The target was an NTF2-like protein from Aureobasidium: MTTSPSTHSFQDDQDFRRISWSWAKAYDTKDWALLRSICAPTVQWLYNSLNAQFVDKQMTIDEYVEEMSAMTGLGDPRLSTQHLLGAVVFEEVVFNGQCYIVGDWQAQASHRRILANGEVRVWDGFSYVRHYYARDVNHKWQLAGVQPHTVLISDGHPGLVLGKFD

The starting binder was this nanobody, numbered sequentially along its chain: EVQLQASGGGLVQPGGSLRLSCAASGIISDFNFMSWYRQAPGKQREVVATIYRDGLTLYQDSVEGRFTISRDMAKNTVYLQMNSLKPEDTAVYFCNAAEGVFGTKNYWGQGTQVTVSS

In silico complex, binder last:
């Protein structure tokens, strides 16, 4: 589905870009207050298409922040990441009977974990990622879902960089 | 509530083998990963082997090539096959299961003693 005639404005596109930039910044700088500030009350976390290790899940914002910030997740300071977002197309979609605006971003996620013995473990993925945007009751746009898809290149495995290493 | 029961420990001579079992009350494929840990007297508990939902296995360097983690989905059981055992493998071994998107909620079994001595 295209956005022409658009159901979202030029200003809405700016909001989407700010939200998705904030998502990547929050992940990479481990700024969980920033992550919470941009999210809807529930977030669709749809990562099974990225790697079969993950299961798609609807989370409350509290659950989402708790999982991402955990030492077994992105919260470990010995794990360094960059979630690089590239070009994007915005479109309307229906998911589970709900209408969203979706930004379909080019994406590269790089992960490096330094183990106690100095070994560096890697997990990199080159893909596209859909960011789902929804309005709140005050008509403010919020991140409501994250769905990597169309994996082009994958190096390593999430278990090499995520989980418990002590 | 998930319950884990570890068994199979014992006394064995250097170079010997043991197989540990960890039976789970829940469906083991629902966990993000399951691990074996060990704790020697006076030392910190350390991860020995992990099996992930998609089947990836990772090992501590000191046991790689000697230990094998595996699972039987039909029996809801995770195993640790320990071969070429050494005195330094002497420890209490614990089974762990991790729940959540990134394994944030953990369940622990009772320990089973493994003693390697002549």
């Amino acid at each position: 589905m295209t956005t022409s005639p658009s159901t979202h404005s030029f200003q809405d596109d700016q909001d989407f870009r700010r939200i998705s930039w904030s998502w990547a910044k929050a992940y990479d700088t481990k700024d969980w207050a920033l992550l919470r500030s941009i999210c809807a009350p529930t977030v669709q976390w749809l990562y099974n298409s990225l790697n079969a290790q993950f299961v798609d899940k609807q989370m409350t914002i509290d659950e989402y922040v708790e999982e991402m910030s955990a030492m077994t997740g992105l919260g470990d300071p010995r794990l360094s990441t960059q979630h690089l977002l590239g070009a994007v197309v915005f479109e309307e979609v229906v998911f589970n009977g709900q209408c969203y605006i979706v930004g379909d971003w080019q994406a590269q996620a790089s992960h490096r974990r330094i183990l106690a013995n100095g070994e560096v473990r890697v997990w990199d993925g080159f893909s596209y990622v859909r960011h789902y945007y929804a309005r709140d009751v005050n008509h403010k746009w919020q991140l409501a879902g994250v769905q990597p898809h169309t994996v082009l290149i994958s190096d390593g495995h999430p278990g090499l960089v995520l989980g418990k290493f002590d | 509530e998930v319950q884990l029961q570890a068994s199979g420990g014992g006394l064995v001579q250097p170079g010997g083998s043991l197989r540990l079992s960890c039976a789970a009350s829940g469906i083991i494929s629902d966990f993000n990963f399951m691990s074996w840990y060990r704790q020697a007297p006076g030392k910190q508990r350390e991860v020995v082997a992990t099996i992930y939902r998609d089947g990836l296995t990772l090992y501590q360097d000191s046991v790689e090539g000697r230990f094998t983690i595996s699972r039987d989905m039909a029996k809801n059981t995770v195993y640790l096959q320990m071969n070429s055992l050494k005195p330094e493998d002497t420890a209490v071994y614990f089974c762990n299961a991790a729940e959540g998107v990134f394994g944030t909620k953990n369940y622990w079994g009772q320990g089973t003693q493994v003693t390697v001595s002549s």

All structures and outcomes here came from computation rather than measurement, and real binding may differ.

## Step 1: Y52L+F102L

With Y52L+F102L in place, the binder was predicted to outbind the starting design, and it became the baseline. In CDR2, leucine 52 still lay against target Q53 and G159, but lost tyrosine's hydrogen bond to the G159 backbone. In CDR3, leucine 102 kept target F54, M68 and G73 while giving up packing against W45, E67 and L162. Its backbone hydrogen bonds to target E67 and T72 survived, and binder G103 gained one to T72. The smaller side chain may have let the loop settle closer, though neither mutation was tested alone.

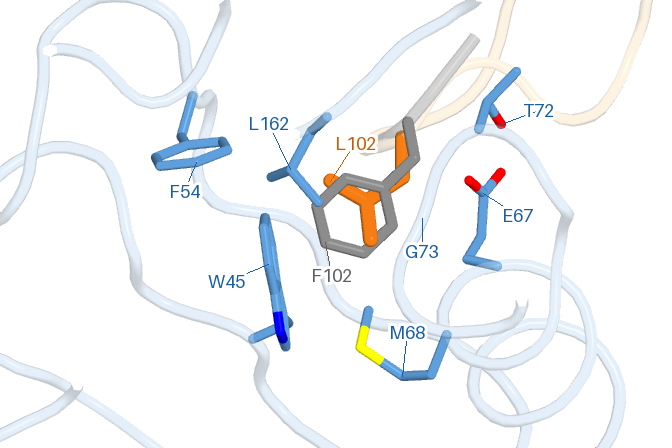
F102L, with the old side chain in gray, the new one in orange, and target residues including W45, F54 and M68 in blue. Here and below, any dashes link polar atoms that lie close in one sampled model; the discussion ignores those that don't recur across predictions.

## Step 2: R53T+D54T

R53T+D54T was computed to be strongly unfavorable for binding. Both CDR2 residues had hydrogen-bonded to target Q53, while R53 also leaned on target V55 and D54 bonded to target H157. The variant had no reliable bound structure. Threonine plausibly lacked arginine's reach, aspartate's charge, or both.

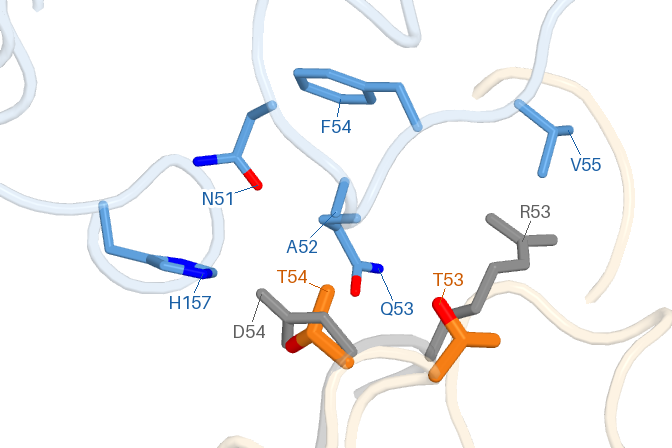
R53T+D54T laid onto the baseline pose, near target Q53, V55 and H157.

## Step 3: L56F

The binder carrying L56F fell far below the baseline in predicted binding. This CDR2 leucine had rested against target H157. An aromatic ring can make a good partner for histidine, yet the variant could not be placed with confidence, and the contacts did not explain why.

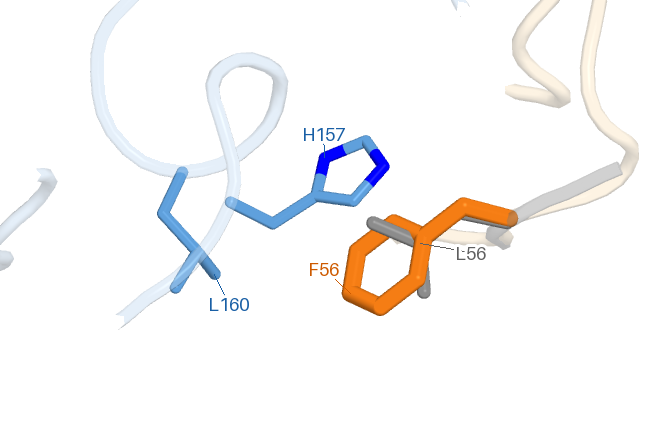
L56F laid onto the baseline pose, beside target H157 and L160.

## Step 4: D54S+L56I

Introducing D54S+L56I brought a steep decline in predicted binding, with no dependable pose. Both CDR2 residues had touched target H157, D54 by a hydrogen bond and L56 by packing. Serine is shorter than aspartate and uncharged, while isoleucine branches closer to the backbone than leucine, so either could have disturbed that contact.

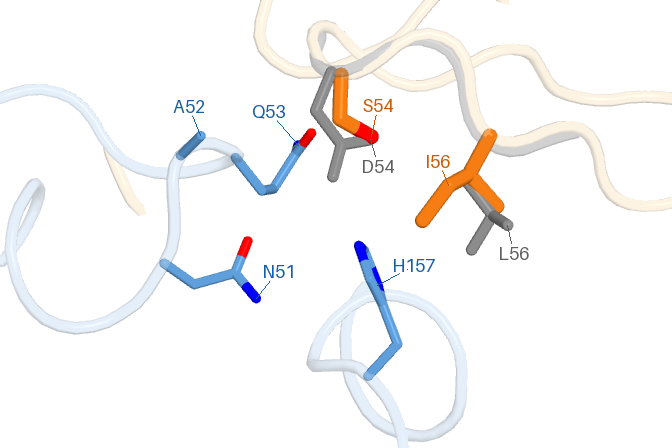
D54S+L56I laid onto the baseline pose, near target Q53 and H157.

## Step 5: L52Y+G100Y

With L52Y+G100Y, the modelled binder did far worse than the baseline, and its placement became uncertain. Binder L52 had lain against target Q53 and G159, and G100, in CDR3, had only grazed target E67. The starting design had accommodated tyrosine 52, so suspicion fell on the bulk and lost flexibility at 100, although that mutation was not isolated.

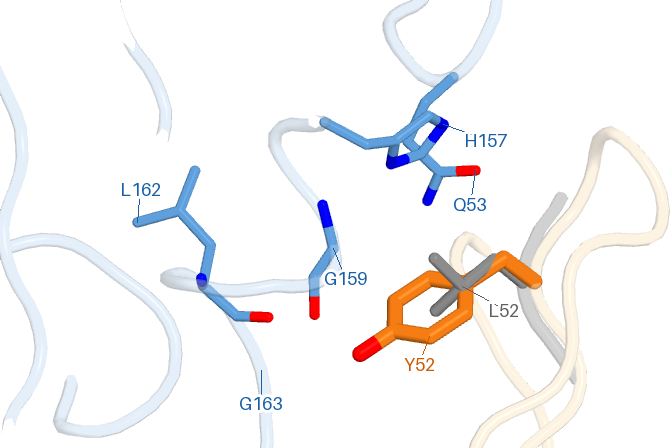
L52Y laid onto the baseline pose, near target Q53 and G159.

## Step 6: E99R+G103L

E99R+G103L was predicted to be highly unfavorable, and gave no convincing complex. In CDR3, E99 had made no consistent target contact, whereas G103 had bonded through its backbone to target T72. Leucine may have hindered a turn that suited glycine, but the charge reversal at 99 could also have mattered.

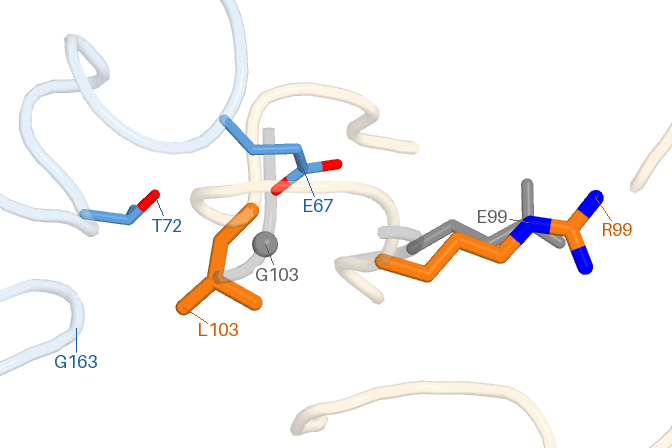
E99R+G103L laid onto the baseline pose, near target E67, T72 and G163.

## Step 7: R53S

The R53S binder greatly underperformed the baseline in the prediction, with no trustworthy pose. Arginine had covered target Q53 and V55 and hydrogen-bonded to the Q53 backbone. This mutation came alone, pointing to a need for arginine's long side chain, which can pack and donate hydrogen bonds at once.

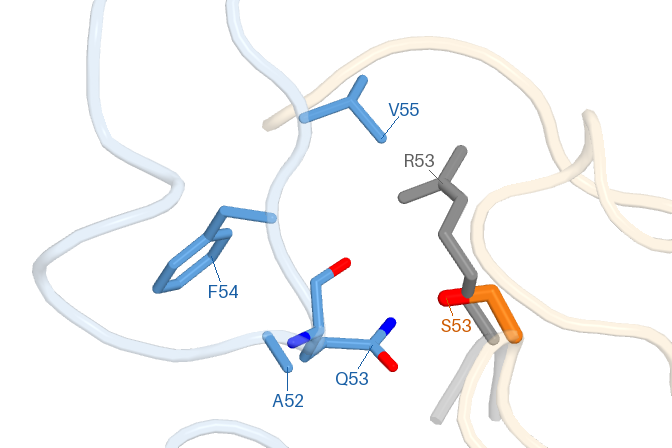
R53S laid onto the baseline pose, beside target Q53 and V55.

## Step 8: N106D

Introducing N106D improved predicted binding, and the mutation joined the baseline. This CDR3 asparagine had only brushed target K164, whereas aspartate formed a salt bridge with it. The side chains are nearly the same size, so the added negative charge was the likely source of the gain.

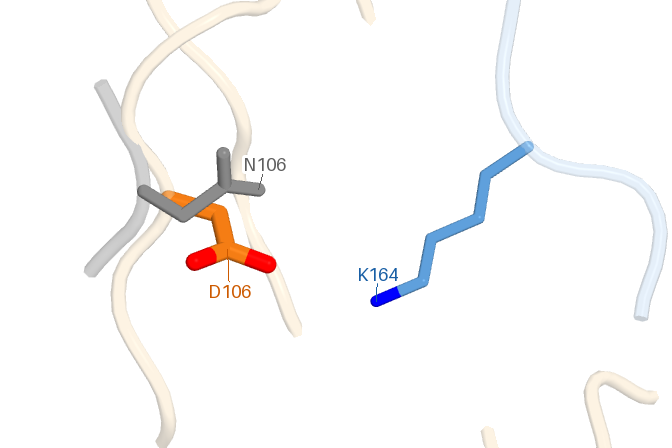
N106D beside target K164.

## Step 9: R53G+T104S

With R53G+T104S, the binder was expected to bind far less well than the baseline. Glycine 53 kept a backbone hydrogen bond to target Q53 but no longer packed against Q53 or V55, and binder N32 lost a hydrogen bond to Q53. In CDR3, serine 104 still bonded to target E67 but lost threonine's contact with target A70. Each mutation removed packing, and either could have been costly.

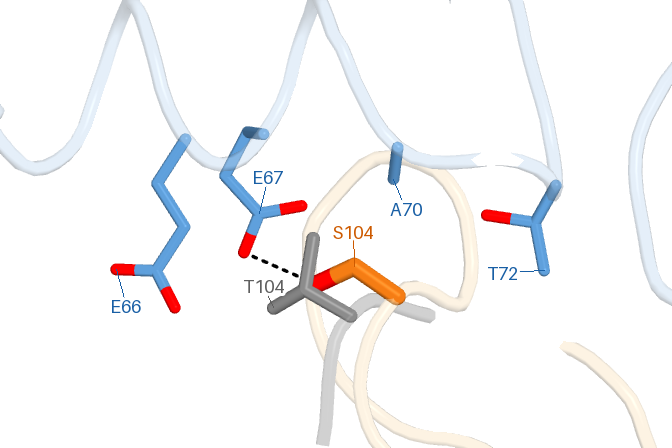
T104S near target E67 and A70.

## Step 10: R53H

R53H was strongly unfavorable for modelled binding. Histidine made no lasting target contact where arginine had held Q53 and V55, and binder N32 again lost a hydrogen bond to Q53. A polar ring seemed no substitute for a long, flexible, charged side chain.

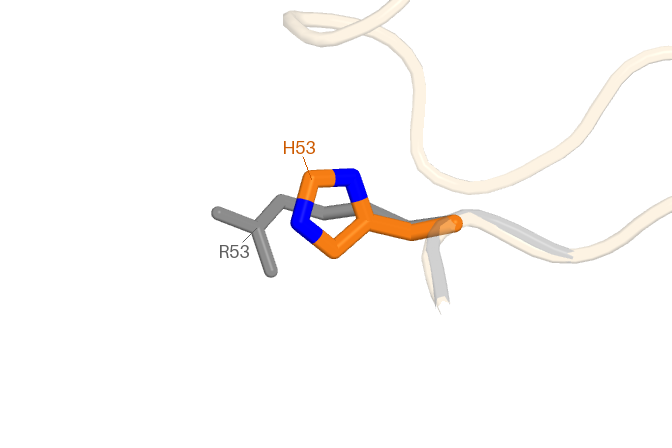
R53H, with the old binder laid onto the new pose and no target residue close enough to draw.

## Step 11: F33H

The binder carrying F33H roughly matched the baseline in predicted binding, and was not retained. This CDR1 residue traded target G163 and K164 for F165, which binder T50 and L58 now also touched. Binder L102 gained target W45, while N32 lost a hydrogen bond to target Q53. The gains and losses apparently balanced.

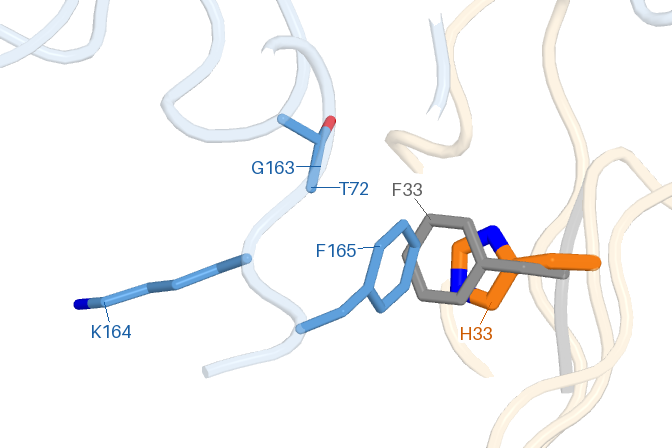
F33H near target G163, K164 and F165.

## Step 12: L56F

Introducing L56F now improved predicted binding, and it was carried forward. Phenylalanine kept leucine's contact with target H157 and extended to L160, while binder L58 gained target G159. The broader ring plausibly covered this patch more fully. Yet the same mutation had fared very badly in step 3, and only N106D distinguished the backgrounds. The contacts did not explain the reversal; the salt bridge may have steadied the pose, or the prediction may have been variable.

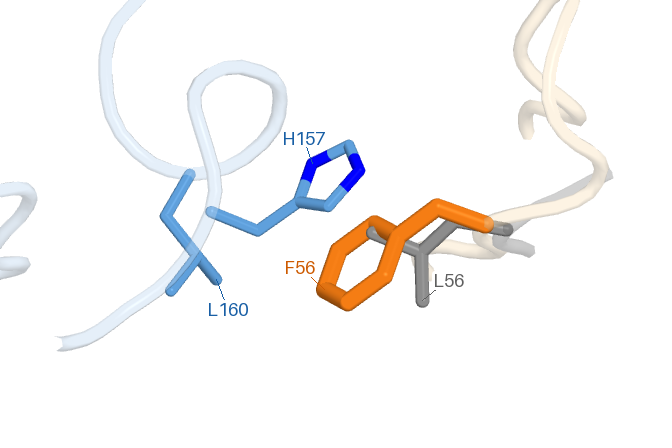
L56F beside target H157 and L160.

## Step 13: V101A+L102F

With V101A+L102F, the binder was predicted to underperform the baseline. In CDR3, valine had packed against target W45, K57, M59 and E67, and alanine kept that packing only with W45. Phenylalanine 102 spread farther, reaching target W45 and L162, but its backbone bond to target E67 disappeared, as did binder G103's to target T72. Wider coverage at 102 apparently could not offset these losses.

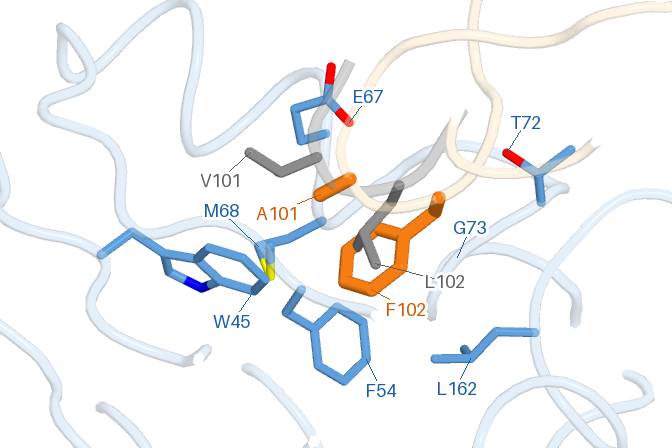
V101A+L102F near target W45, F54, E67 and T72.

## Step 14: V101L+L102M

V101L+L102M was unfavorable for computed binding. Leucine 101 lost target K57, and methionine 102 exchanged target F54 and G73 for T72 and L162, though both kept their backbone hydrogen bonds. Elsewhere, binder V47 lost target D166, and N32 lost a hydrogen bond to target Q53. The longer side chains may have shifted the binder, but their effects could not be separated.

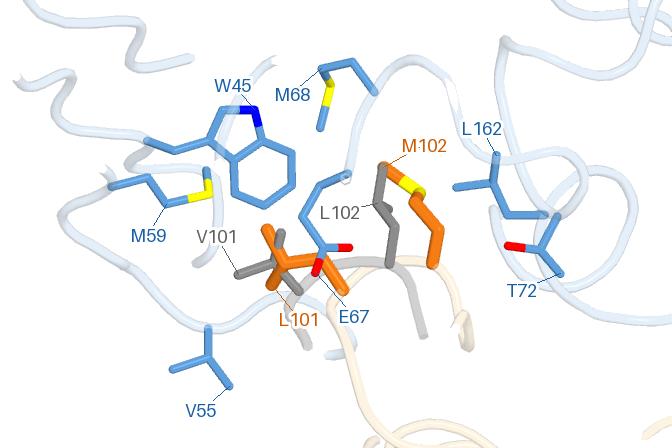
V101L+L102M near target W45, M59, M68 and L162.

## Step 15: D30S

The D30S binder was about level with the baseline in predicted binding, so the baseline stood. Neither aspartate nor serine at this CDR1 position engaged the target consistently, which probably explained the indifference.

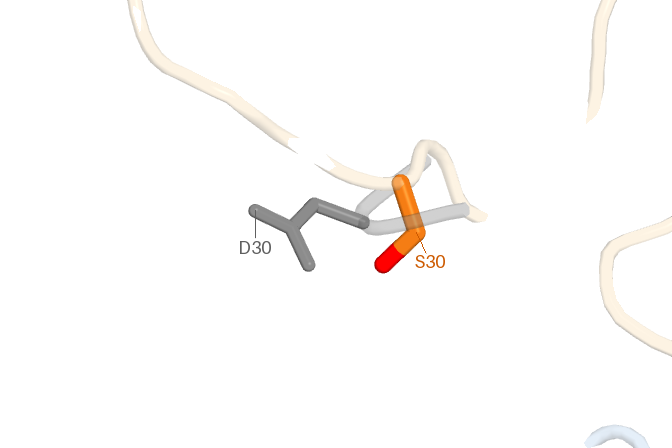
D30S, with no target residue close enough to draw.

## Step 16: T104S

Introducing T104S alone caused a large drop in predicted binding and left the pose unresolved. Threonine had hydrogen-bonded to target E67 and packed against E67 and A70. Serine keeps the hydroxyl but lacks the methyl group, which may have supplied packing or restrained CDR3. This also meant that step 9 could not be blamed on R53G alone.

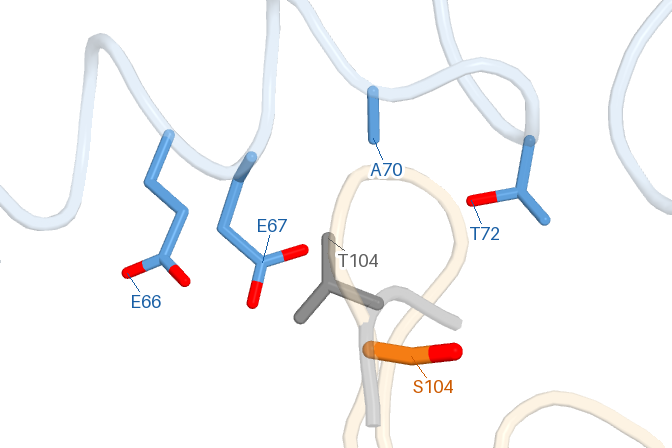
T104S laid onto the baseline pose, near target E67 and A70.

## What the target favored

The best design came from step 12 and carried Y52L+L56F+F102L+N106D. It had a confidently modelled interface and was predicted to bind far better than the start.

Its sequence was: EVQLQASGGGLVQPGGSLRLSCAASGIISDFNFMSWYRQAPGKQREVVATILRDGFTLYQDSVEGRFTISRDMAKNTVYLQMNSLKPEDTAVYFCNAAEGVLGTKDYWGQGTQVTVSS

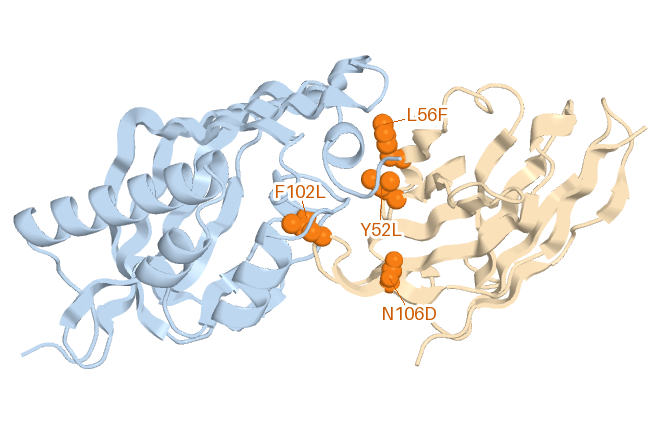
The final complex, with the target in pale blue, the binder in pale orange and the side chains that differ from the start as orange spheres.

In CDR2, the predictions favored long, charged R53 against target Q53 and V55, with D54 hydrogen-bonding to Q53 and H157. Aromatic F56 suited target H157 and L160, though only once D106 was present. Leucine was carried at 52, its own contribution untested.

In CDR3, they favored compact hydrophobic side chains, V101 against target W45 and M59 and L102 against target F54 and M68. The backbone at 101 to 103 bonded to target E67 and T72, T104 offered both a hydroxyl and a methyl near target E67 and A70, and negatively charged D106 paired with target K164.

The clearest things to avoid were replacing R53 and trimming T104 to serine. Replacing D54, resizing 101 and 102, or putting bulk on G100 or G103 also looked unfavorable, though only in combined mutations. Binder positions 30 and 33 tolerated the substitutions tried, without predicted gain.